The target is an ArsR family transcriptional regulator from Actinomycetes.

Target sequence: MIAELEVLSALSDPTRWELLNEIADRGGSTATVLAVGRPVSRQAVVKHLGVLERAGLVTGRRAGREMRYVVRAERLDQTARWMAEAASRWDARLATIKELAENPDA

Starting nanobody (VHH) sequence: EVQLVESGGGLVKPGGSLRLSCAASGFTISILAMAWFRQAPGKEREFVSAIAIVGYTRYADSVKGRFTISRDNAKNSLYLQMNSLRAEDTAVYYCAASNSLLGFTKESSYSVWGQGTLVTVSS

Here is the predicted structure of the unmutated complex.
């Protein structure tokens, strides 16, 4: 529960969502590469990567003079399943409410 | 059974518009990534657009500003509004879905695919 909310909080910023997508698409990346062509500084990218790492969404490893980040799929997959299950339960509640509204004498 | 079914393809003149639809069944599309890909004759299938968590969207550079991805959670459907169509937009367009919160550009990241709908842009 708390872990899933931490993931959603980390992804509530469109820049962090886009950074995570780019890391995934590249199979890993560095703050230097990720900052190219963005309206944010390398320092801002480093701060965003810190938020993603604290949420368990990326792991950094030293690659020469830089940190190379890769996506950690475990919490993403857990959060996706958690949200899908919640959506399914909500659909079931709405179906019940609709059934009661259409058949009030039951 | 999980299924995606595209519709709305057809023949249109350059500068025209089309709206593609993709109806999902067997799963709920509300929060997971969905995407459009396209494949022109003799070319590899390429990313067009994705929509994911809280409506975040991604677009290929070649379509940005002309195409709009959207979804209607109540109808469990994905849409692609295509404006200012060009001859190079001619392709079979595919709807795809992923078990991820991300809008991946690699087709290998998507596990459910539709059969495709043909869009032809010709004079």
């Amino acid at each position: 529960m708390i872990a899933e909310l931490e993931v959603l909080s980390a992804l509530s910023d469109p820049t962090r969502w886009e950074l995570l997508n780019e890391i995934a698409d590249r199979g890993g990346s560095t703050a230097t590469v990720l900052a190219v062509g963005r309206p944010v500084s390398r320092q801002a990218v480093v701060k965003h990567l810190g938020v993603l790492e604290r949420a368990g969404l990326v792991t950094g490893r030293r690659a020469g003079r830089e940190m190379r980040y890769v996506v950690r799929a475990e919490r993403l997959d857990q959060t996706a399943r958690w949200m899908a299950e919640a959506a399914s339960r909500w659909d079931a509640r709405l179906a019940t409410i609709k059934e009661l509204a259409e058949n009030p004498d039951a | 059974e999980v299924q995606l079914v595209e519709s709305g393809g057809g023949l249109v003149k350059p500068g025209g518009s089309l709206r593609l639809s993709c109806a999902a069944s067997g799963f709920t599309i509300s929060i997971l990534a969905m995407a459009w890909f396209r494949q022109a004759p003799g070319k590899e299938r390429e990313f067009v657009s994705a929509i994911a968590i809280v409506g975040y969207t991604r677009y290929a550079d070649s379509v940005k500003g002309r195409f709009t991805i959207s979804r209607d959670n109540a109808k469990n459907s994905l849409y692609l509004q295509m404006n200012s169509l060009r001859a190079e937009d001619t392709a079979v367009y595919y709807c795809a879905a992923s078990n991820s919160l991300l809008g991946f550009t690699k087709e290998s990241s998507y596990s459910v695919w539709g059969q495709g709908t043909l869009v032809t842009v010709s004079s």

All structures here are computed, and each verdict on binding is a prediction drawn from the modeled interface, not a measurement.

## Variant 1

In the starting nanobody, our first reference, A52 in CDR2 rests against target W17. What does A52S do?

Prediction: Affinity decreases sharply, and no reliable binding pose emerges. The added hydroxyl probably suits the tryptophan surface less well than a plain methyl.

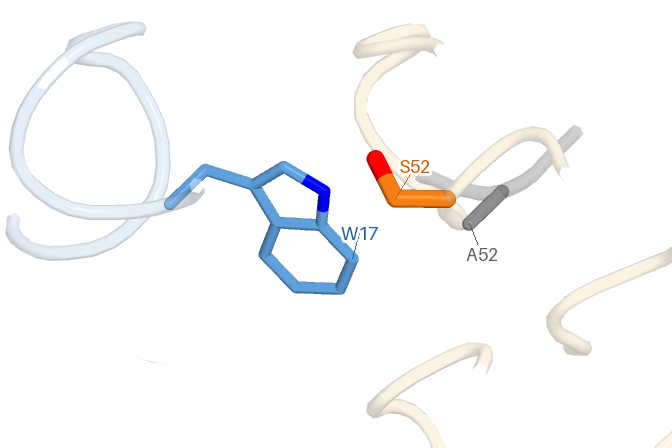
A52S beside target W17, with the old side chain gray, the new one orange and the target blue. Only one of the repeated predictions is pictured each time, with dashes for its possible hydrogen bonds; the discussion ignores those that don't recur across predictions.

## Variant 2

R58 in CDR2 lies against target W17 and N21 and forms a salt bridge with D25. How does R58Y fare?

Prediction: It scores far below the reference, with no dependable pose. Tyrosine cannot pair charges with D25, a likely cause.

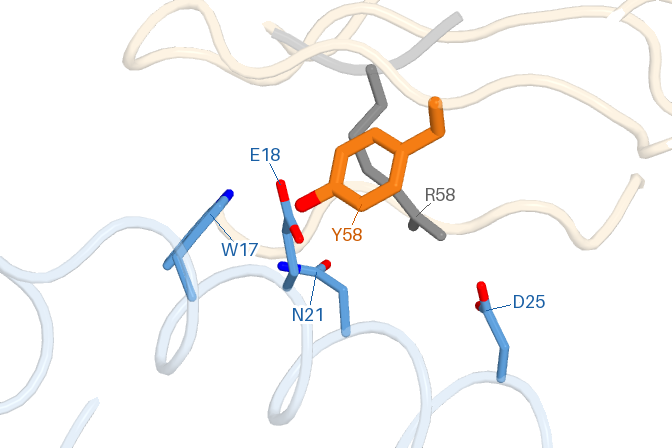
R58Y with target W17, E18, N21 and D25.

## Variant 3

The backbone of G103 in CDR3 hydrogen-bonds to target N21. What follows from G103Y?

Prediction: The mutation is predicted to be very damaging, and the binder's placement becomes uncertain. The loop may need glycine's small size or backbone freedom.

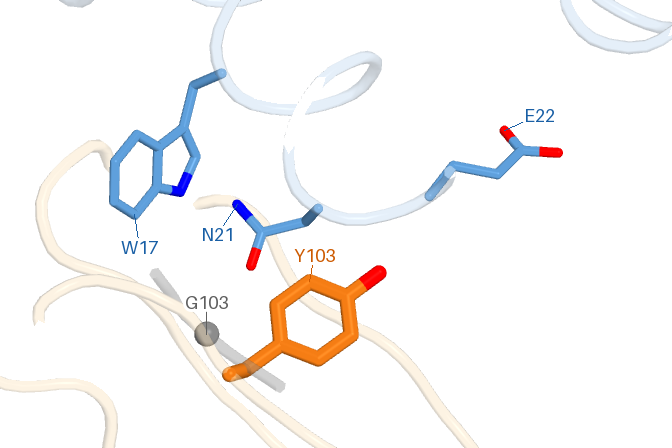
G103Y with target W17, N21 and E22.

## Variant 4

V54 in CDR2 has no consistent contact with the target. What does V54F change?

Prediction: Predicted affinity increases, and this variant becomes the reference. F54 reaches target L11 and S12, plausibly burying surface that valine leaves open. Binder T28 meanwhile loses its hydrogen bond to target D91.

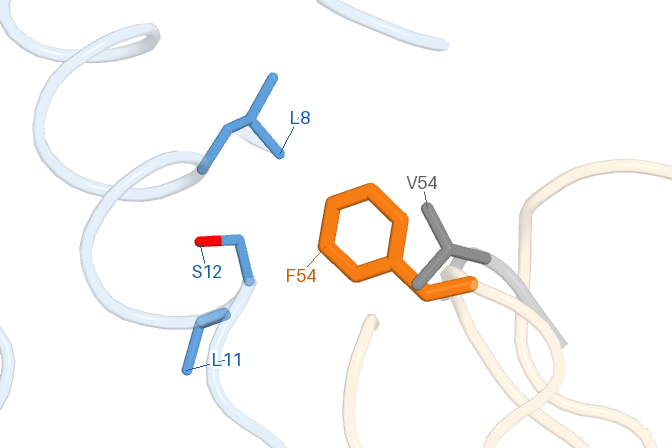
V54F with target L8, L11 and S12.

## Variant 5

In this reference, I53 in CDR2 leans on target M83. How does I53E compare?

Prediction: It scores far lower and yields no convincing complex. Placing a charge against nonpolar methionine is probably costly.

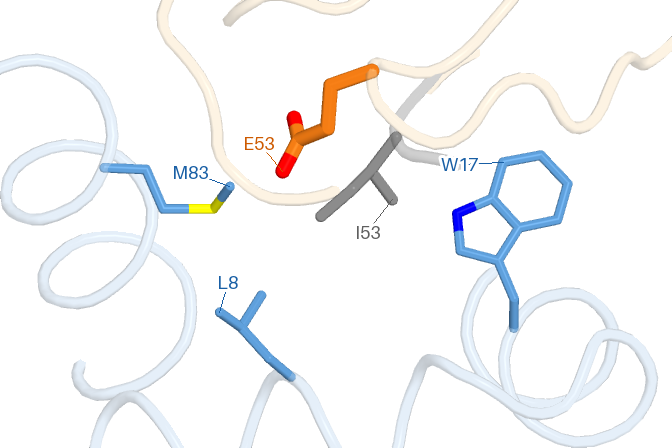
I53E laid onto the reference pose, with target L8, W17 and M83.

## Variant 6

Binder F54 covers target L11 and S12. What happens with F54I?

Prediction: Predicted affinity is much lower, and the pose is unresolved. Isoleucine and valine both trail phenylalanine, suggesting that the ring's reach or flat shape matters beyond hydrophobicity.

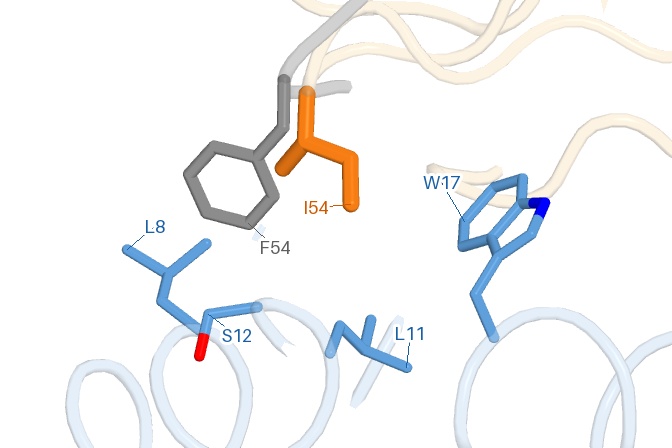
F54I with target L8, L11, S12 and W17.

## Variant 7

L101 in CDR3 nestles among target L11, L76, T79 and A80, while its backbone hydrogen-bonds to W17. What is the effect of L101F?

Prediction: Affinity decreases steeply in the model, which finds no trustworthy pose. The larger, rigid ring may not fit this mostly nonpolar pocket.

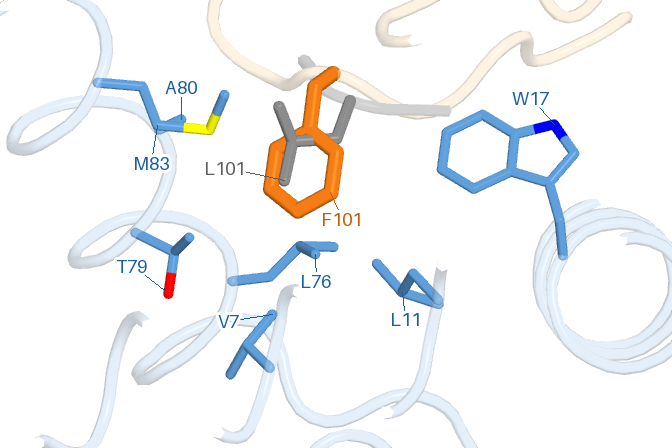
L101F with target V7, L11, W17, L76, T79, A80 and M83.

## Variant 8

F104 in CDR3 only grazes target N21 and A24. Where does F104S rank?

Prediction: It scores above the reference and replaces it. S104 makes just glancing contact with target N21 and D25. Binder T28 regains its hydrogen bond to target D91, while binder R58 loses one to N21. These contacts offer no clear explanation, though removing a poorly buried ring may help.

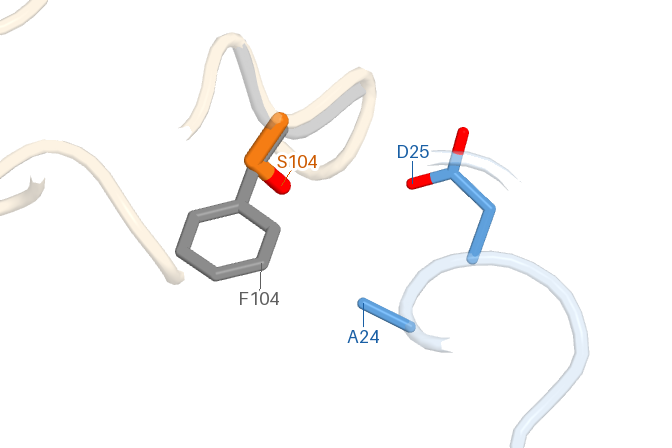
F104S with target A24 and D25.

## Variant 9

L102 in CDR3 sits against target L20, N21 and L76. What does L102Y bring?

Prediction: Predicted affinity is far lower. Y102 touches target W17, N21, A24 and L76 but leaves L20, while binder L101 gains contact with target L11. Leucine probably fits the nonpolar patch at L20 better than a bulky, polar-tipped ring.

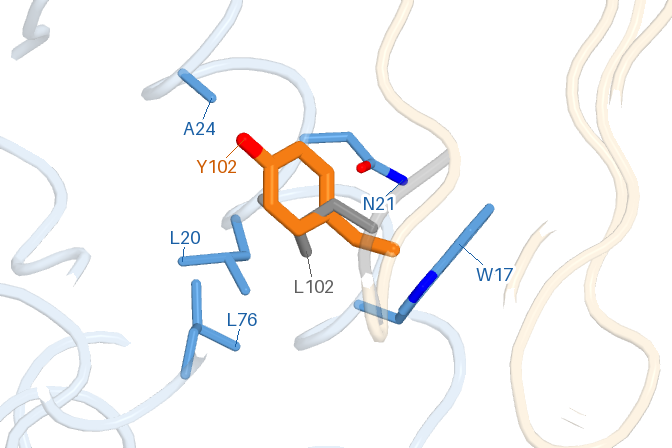
L102Y with target W17, L20, N21, A24 and L76.

## Variant 10

Binder S104 lightly brushes target N21 and D25. How does S104R perform?

Prediction: The mutation is predicted to be advantageous and joins V54F in the reference. R104 lies on target A24, hydrogen-bonds to its backbone and forms a salt bridge with D25. Binder T105 adds a backbone hydrogen bond to D25. A long polar side chain seems to reach surface that serine cannot.

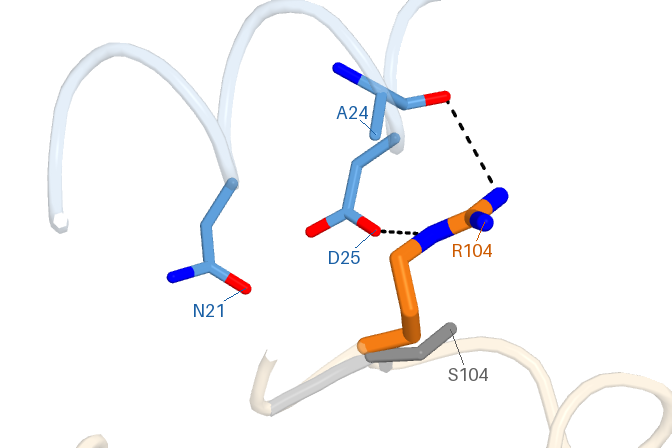
S104R with target N21, A24 and D25.

## Variant 11

A33 in CDR1 makes no lasting target contact. What comes of A33L?

Prediction: It scores level with the reference and is not kept. L33 also stays off the target. Binder N99 replaces L32 against target A80, and binder R104 loses its packing and hydrogen bond at target A24, apparently with little net effect.

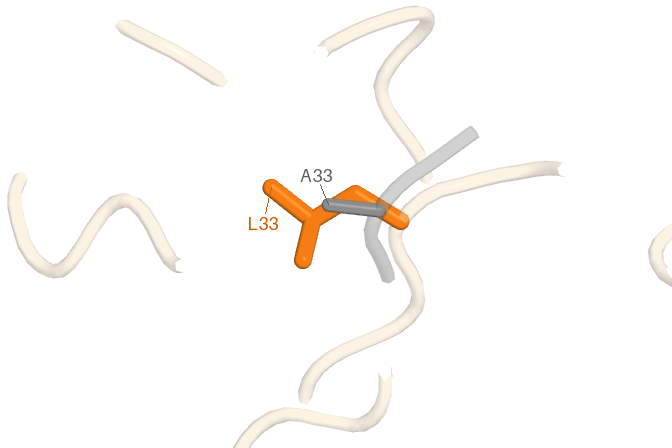
A33L, with no target residue near enough to draw.

## Variant 12

Binder R104 engages target A24 through packing and a hydrogen bond, and D25 through a salt bridge. What does R104Y do?

Prediction: Predicted affinity decreases greatly. Y104 still meets A24 but loses both polar links, while binder L102 gains contact with target W17. Since phenylalanine also trails serine, aromatic rings appear ill suited here.

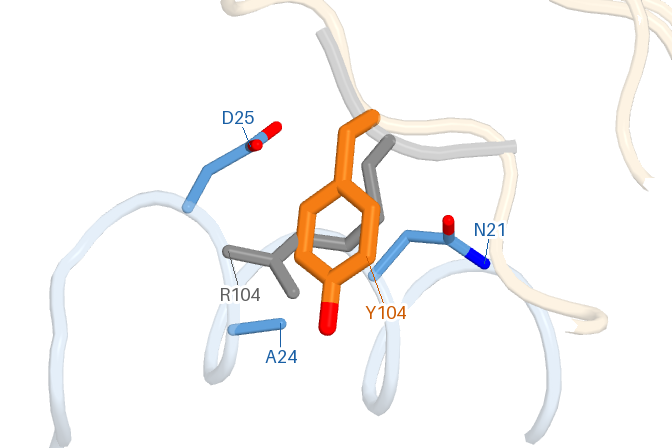
R104Y with target N21, A24 and D25.

## Variant 13

Y56 in CDR2 lies against target P14 and W17 and hydrogen-bonds to the backbone of L11 and S12. How does Y56Q fare?

Prediction: It scores far below the reference. Q56 retains only the L11 bond and W17 contact, and binder L101 parts from target A80. Glutamine likely lacks the breadth and reach to span this site.

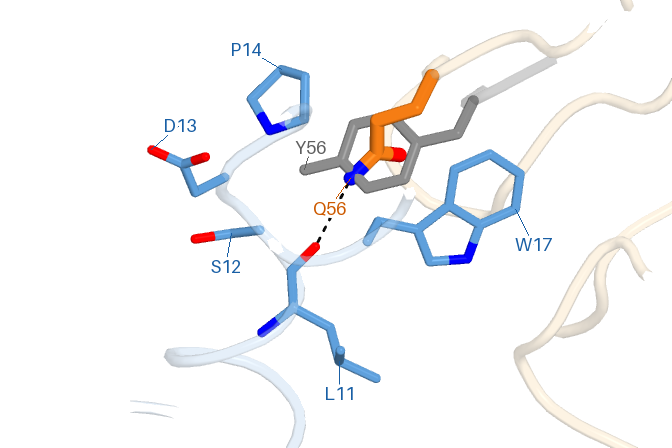
Y56Q with target L11, S12, D13, P14 and W17.

## Variant 14

Binder A52 sets its methyl against target W17. What happens with A52M?

Prediction: The mutation is predicted to be severely damaging. M52 touches W17, as binder I53 now does, but binder R58 loses W17 and binder F54 loses target L11 and S12. The extra bulk seems to displace its neighbors.

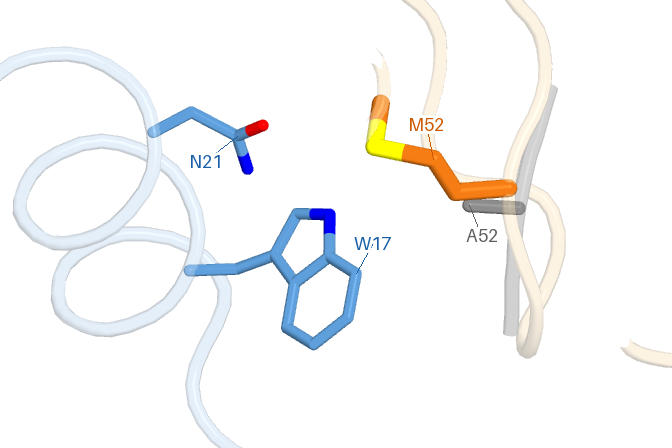
A52M with target W17 and N21.

## Variant 15

At the same contact between binder A52 and target W17, how does A52L compare?

Prediction: Predicted affinity is much lower than the reference's. Binder L52 and I53 meet W17, but R58 leaves it. Binder Y56 loses its bond to target L11, and binder L32 loses target A80. Crowding is again the likely reason.

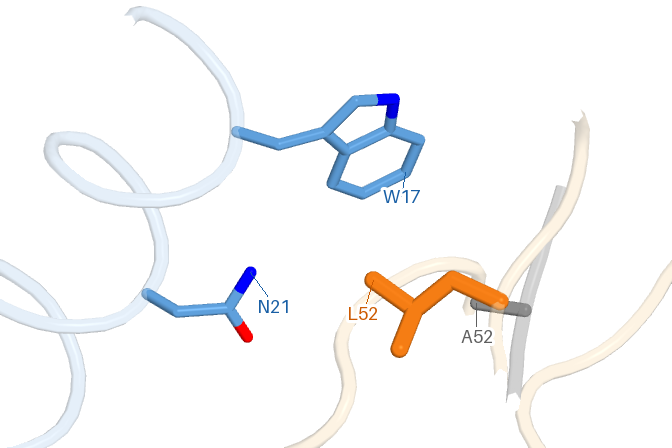
A52L with target W17 and N21.

## Variant 16

Binder R104 rests on target A24, bonds to its backbone and pairs with D25. What is the effect of R104Q?

Prediction: Predicted affinity is essentially unchanged, and the reference keeps arginine. Q104 retains only the packing against A24, while binder R58 gains a salt bridge to target E18. The charge at 104 thus appears dispensable, though the new bridge may compensate.

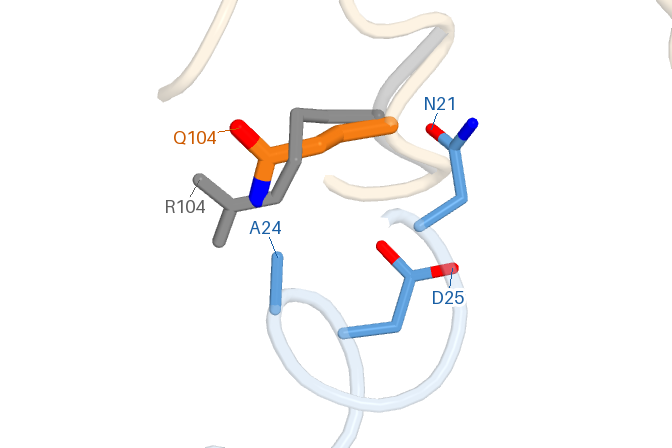
R104Q with target N21, A24 and D25.

## Variant 17

Binder Y56 bonds to the target backbone at L11 and S12 and contacts P14 and W17. Where does Y56R rank?

Prediction: It scores below the reference. R56 keeps all the same partners, so the contacts do not explain the drop. Arginine may match tyrosine's reach better than glutamine does while lacking the ring's rigidity.

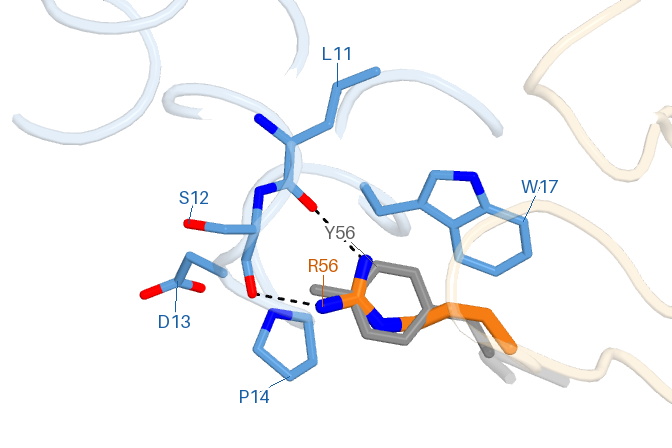
Y56R with target L11, S12, D13, P14 and W17.

## Variant 18

Binder L101 tucks against target L76, T79 and A80, with a backbone hydrogen bond to W17. What follows from L101H?

Prediction: The mutation is predicted to be highly damaging, leaving no credible pose. Like phenylalanine, histidine puts a flat ring where leucine seems to fit best, and its polarity may add to the cost.

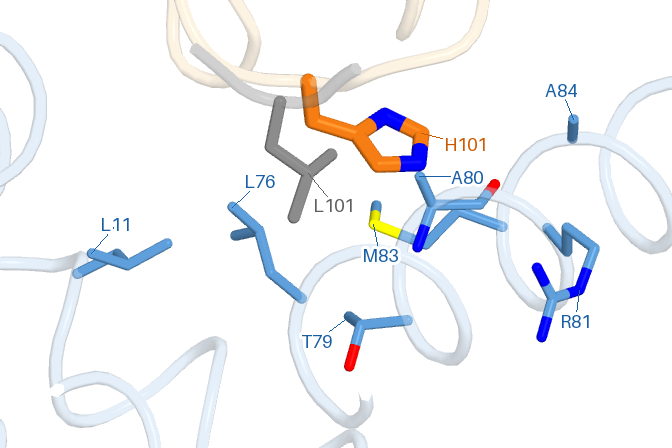
L101H laid onto the reference pose, with target L11, L76, T79, A80 and M83 among the residues drawn.

## The best design

Variant 10 ranks best overall. It carries V54F/F104R relative to the starting nanobody, and its predicted affinity is far higher, with a confidently modeled interface.

Final sequence: EVQLVESGGGLVKPGGSLRLSCAASGFTISILAMAWFRQAPGKEREFVSAIAIFGYTRYADSVKGRFTISRDNAKNSLYLQMNSLRAEDTAVYYCAASNSLLGRTKESSYSVWGQGTLVTVSS

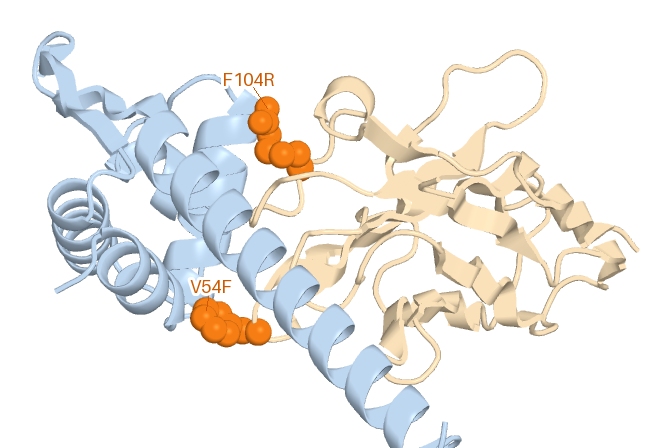
The final complex, with the target pale blue, the binder pale orange and the V54F/F104R side chains as orange spheres.

## What this target wants

The predictions favor a binder whose CDR2 and CDR3 fit closely around target W17 on a largely helical surface. In CDR2, they favor small, nonpolar A52 against W17, hydrophobic I53 against target M83, and aromatic F54 over target L8, L11 and S12. Binder Y56 combines ring packing with hydrogen bonds to the target backbone, and R58 supplies a positive charge for target D25.

In CDR3, they favor leucines at 101 and 102 around target L76, glycine at 103 beside target N21, and a long, flexible polar residue, arginine or glutamine, at 104 beside target A24. Binder T28 and T105 hydrogen-bond to target D91 and D25 respectively, and binder I31 and L32 touch target M83 and A80, but no variant tests those positions.

The predictions argue against added bulk or polarity at binder position 52, a negative charge at 53, branched aliphatic residues at 54, the tested replacements of Y56 and R58, and aromatic rings at 101 through 104.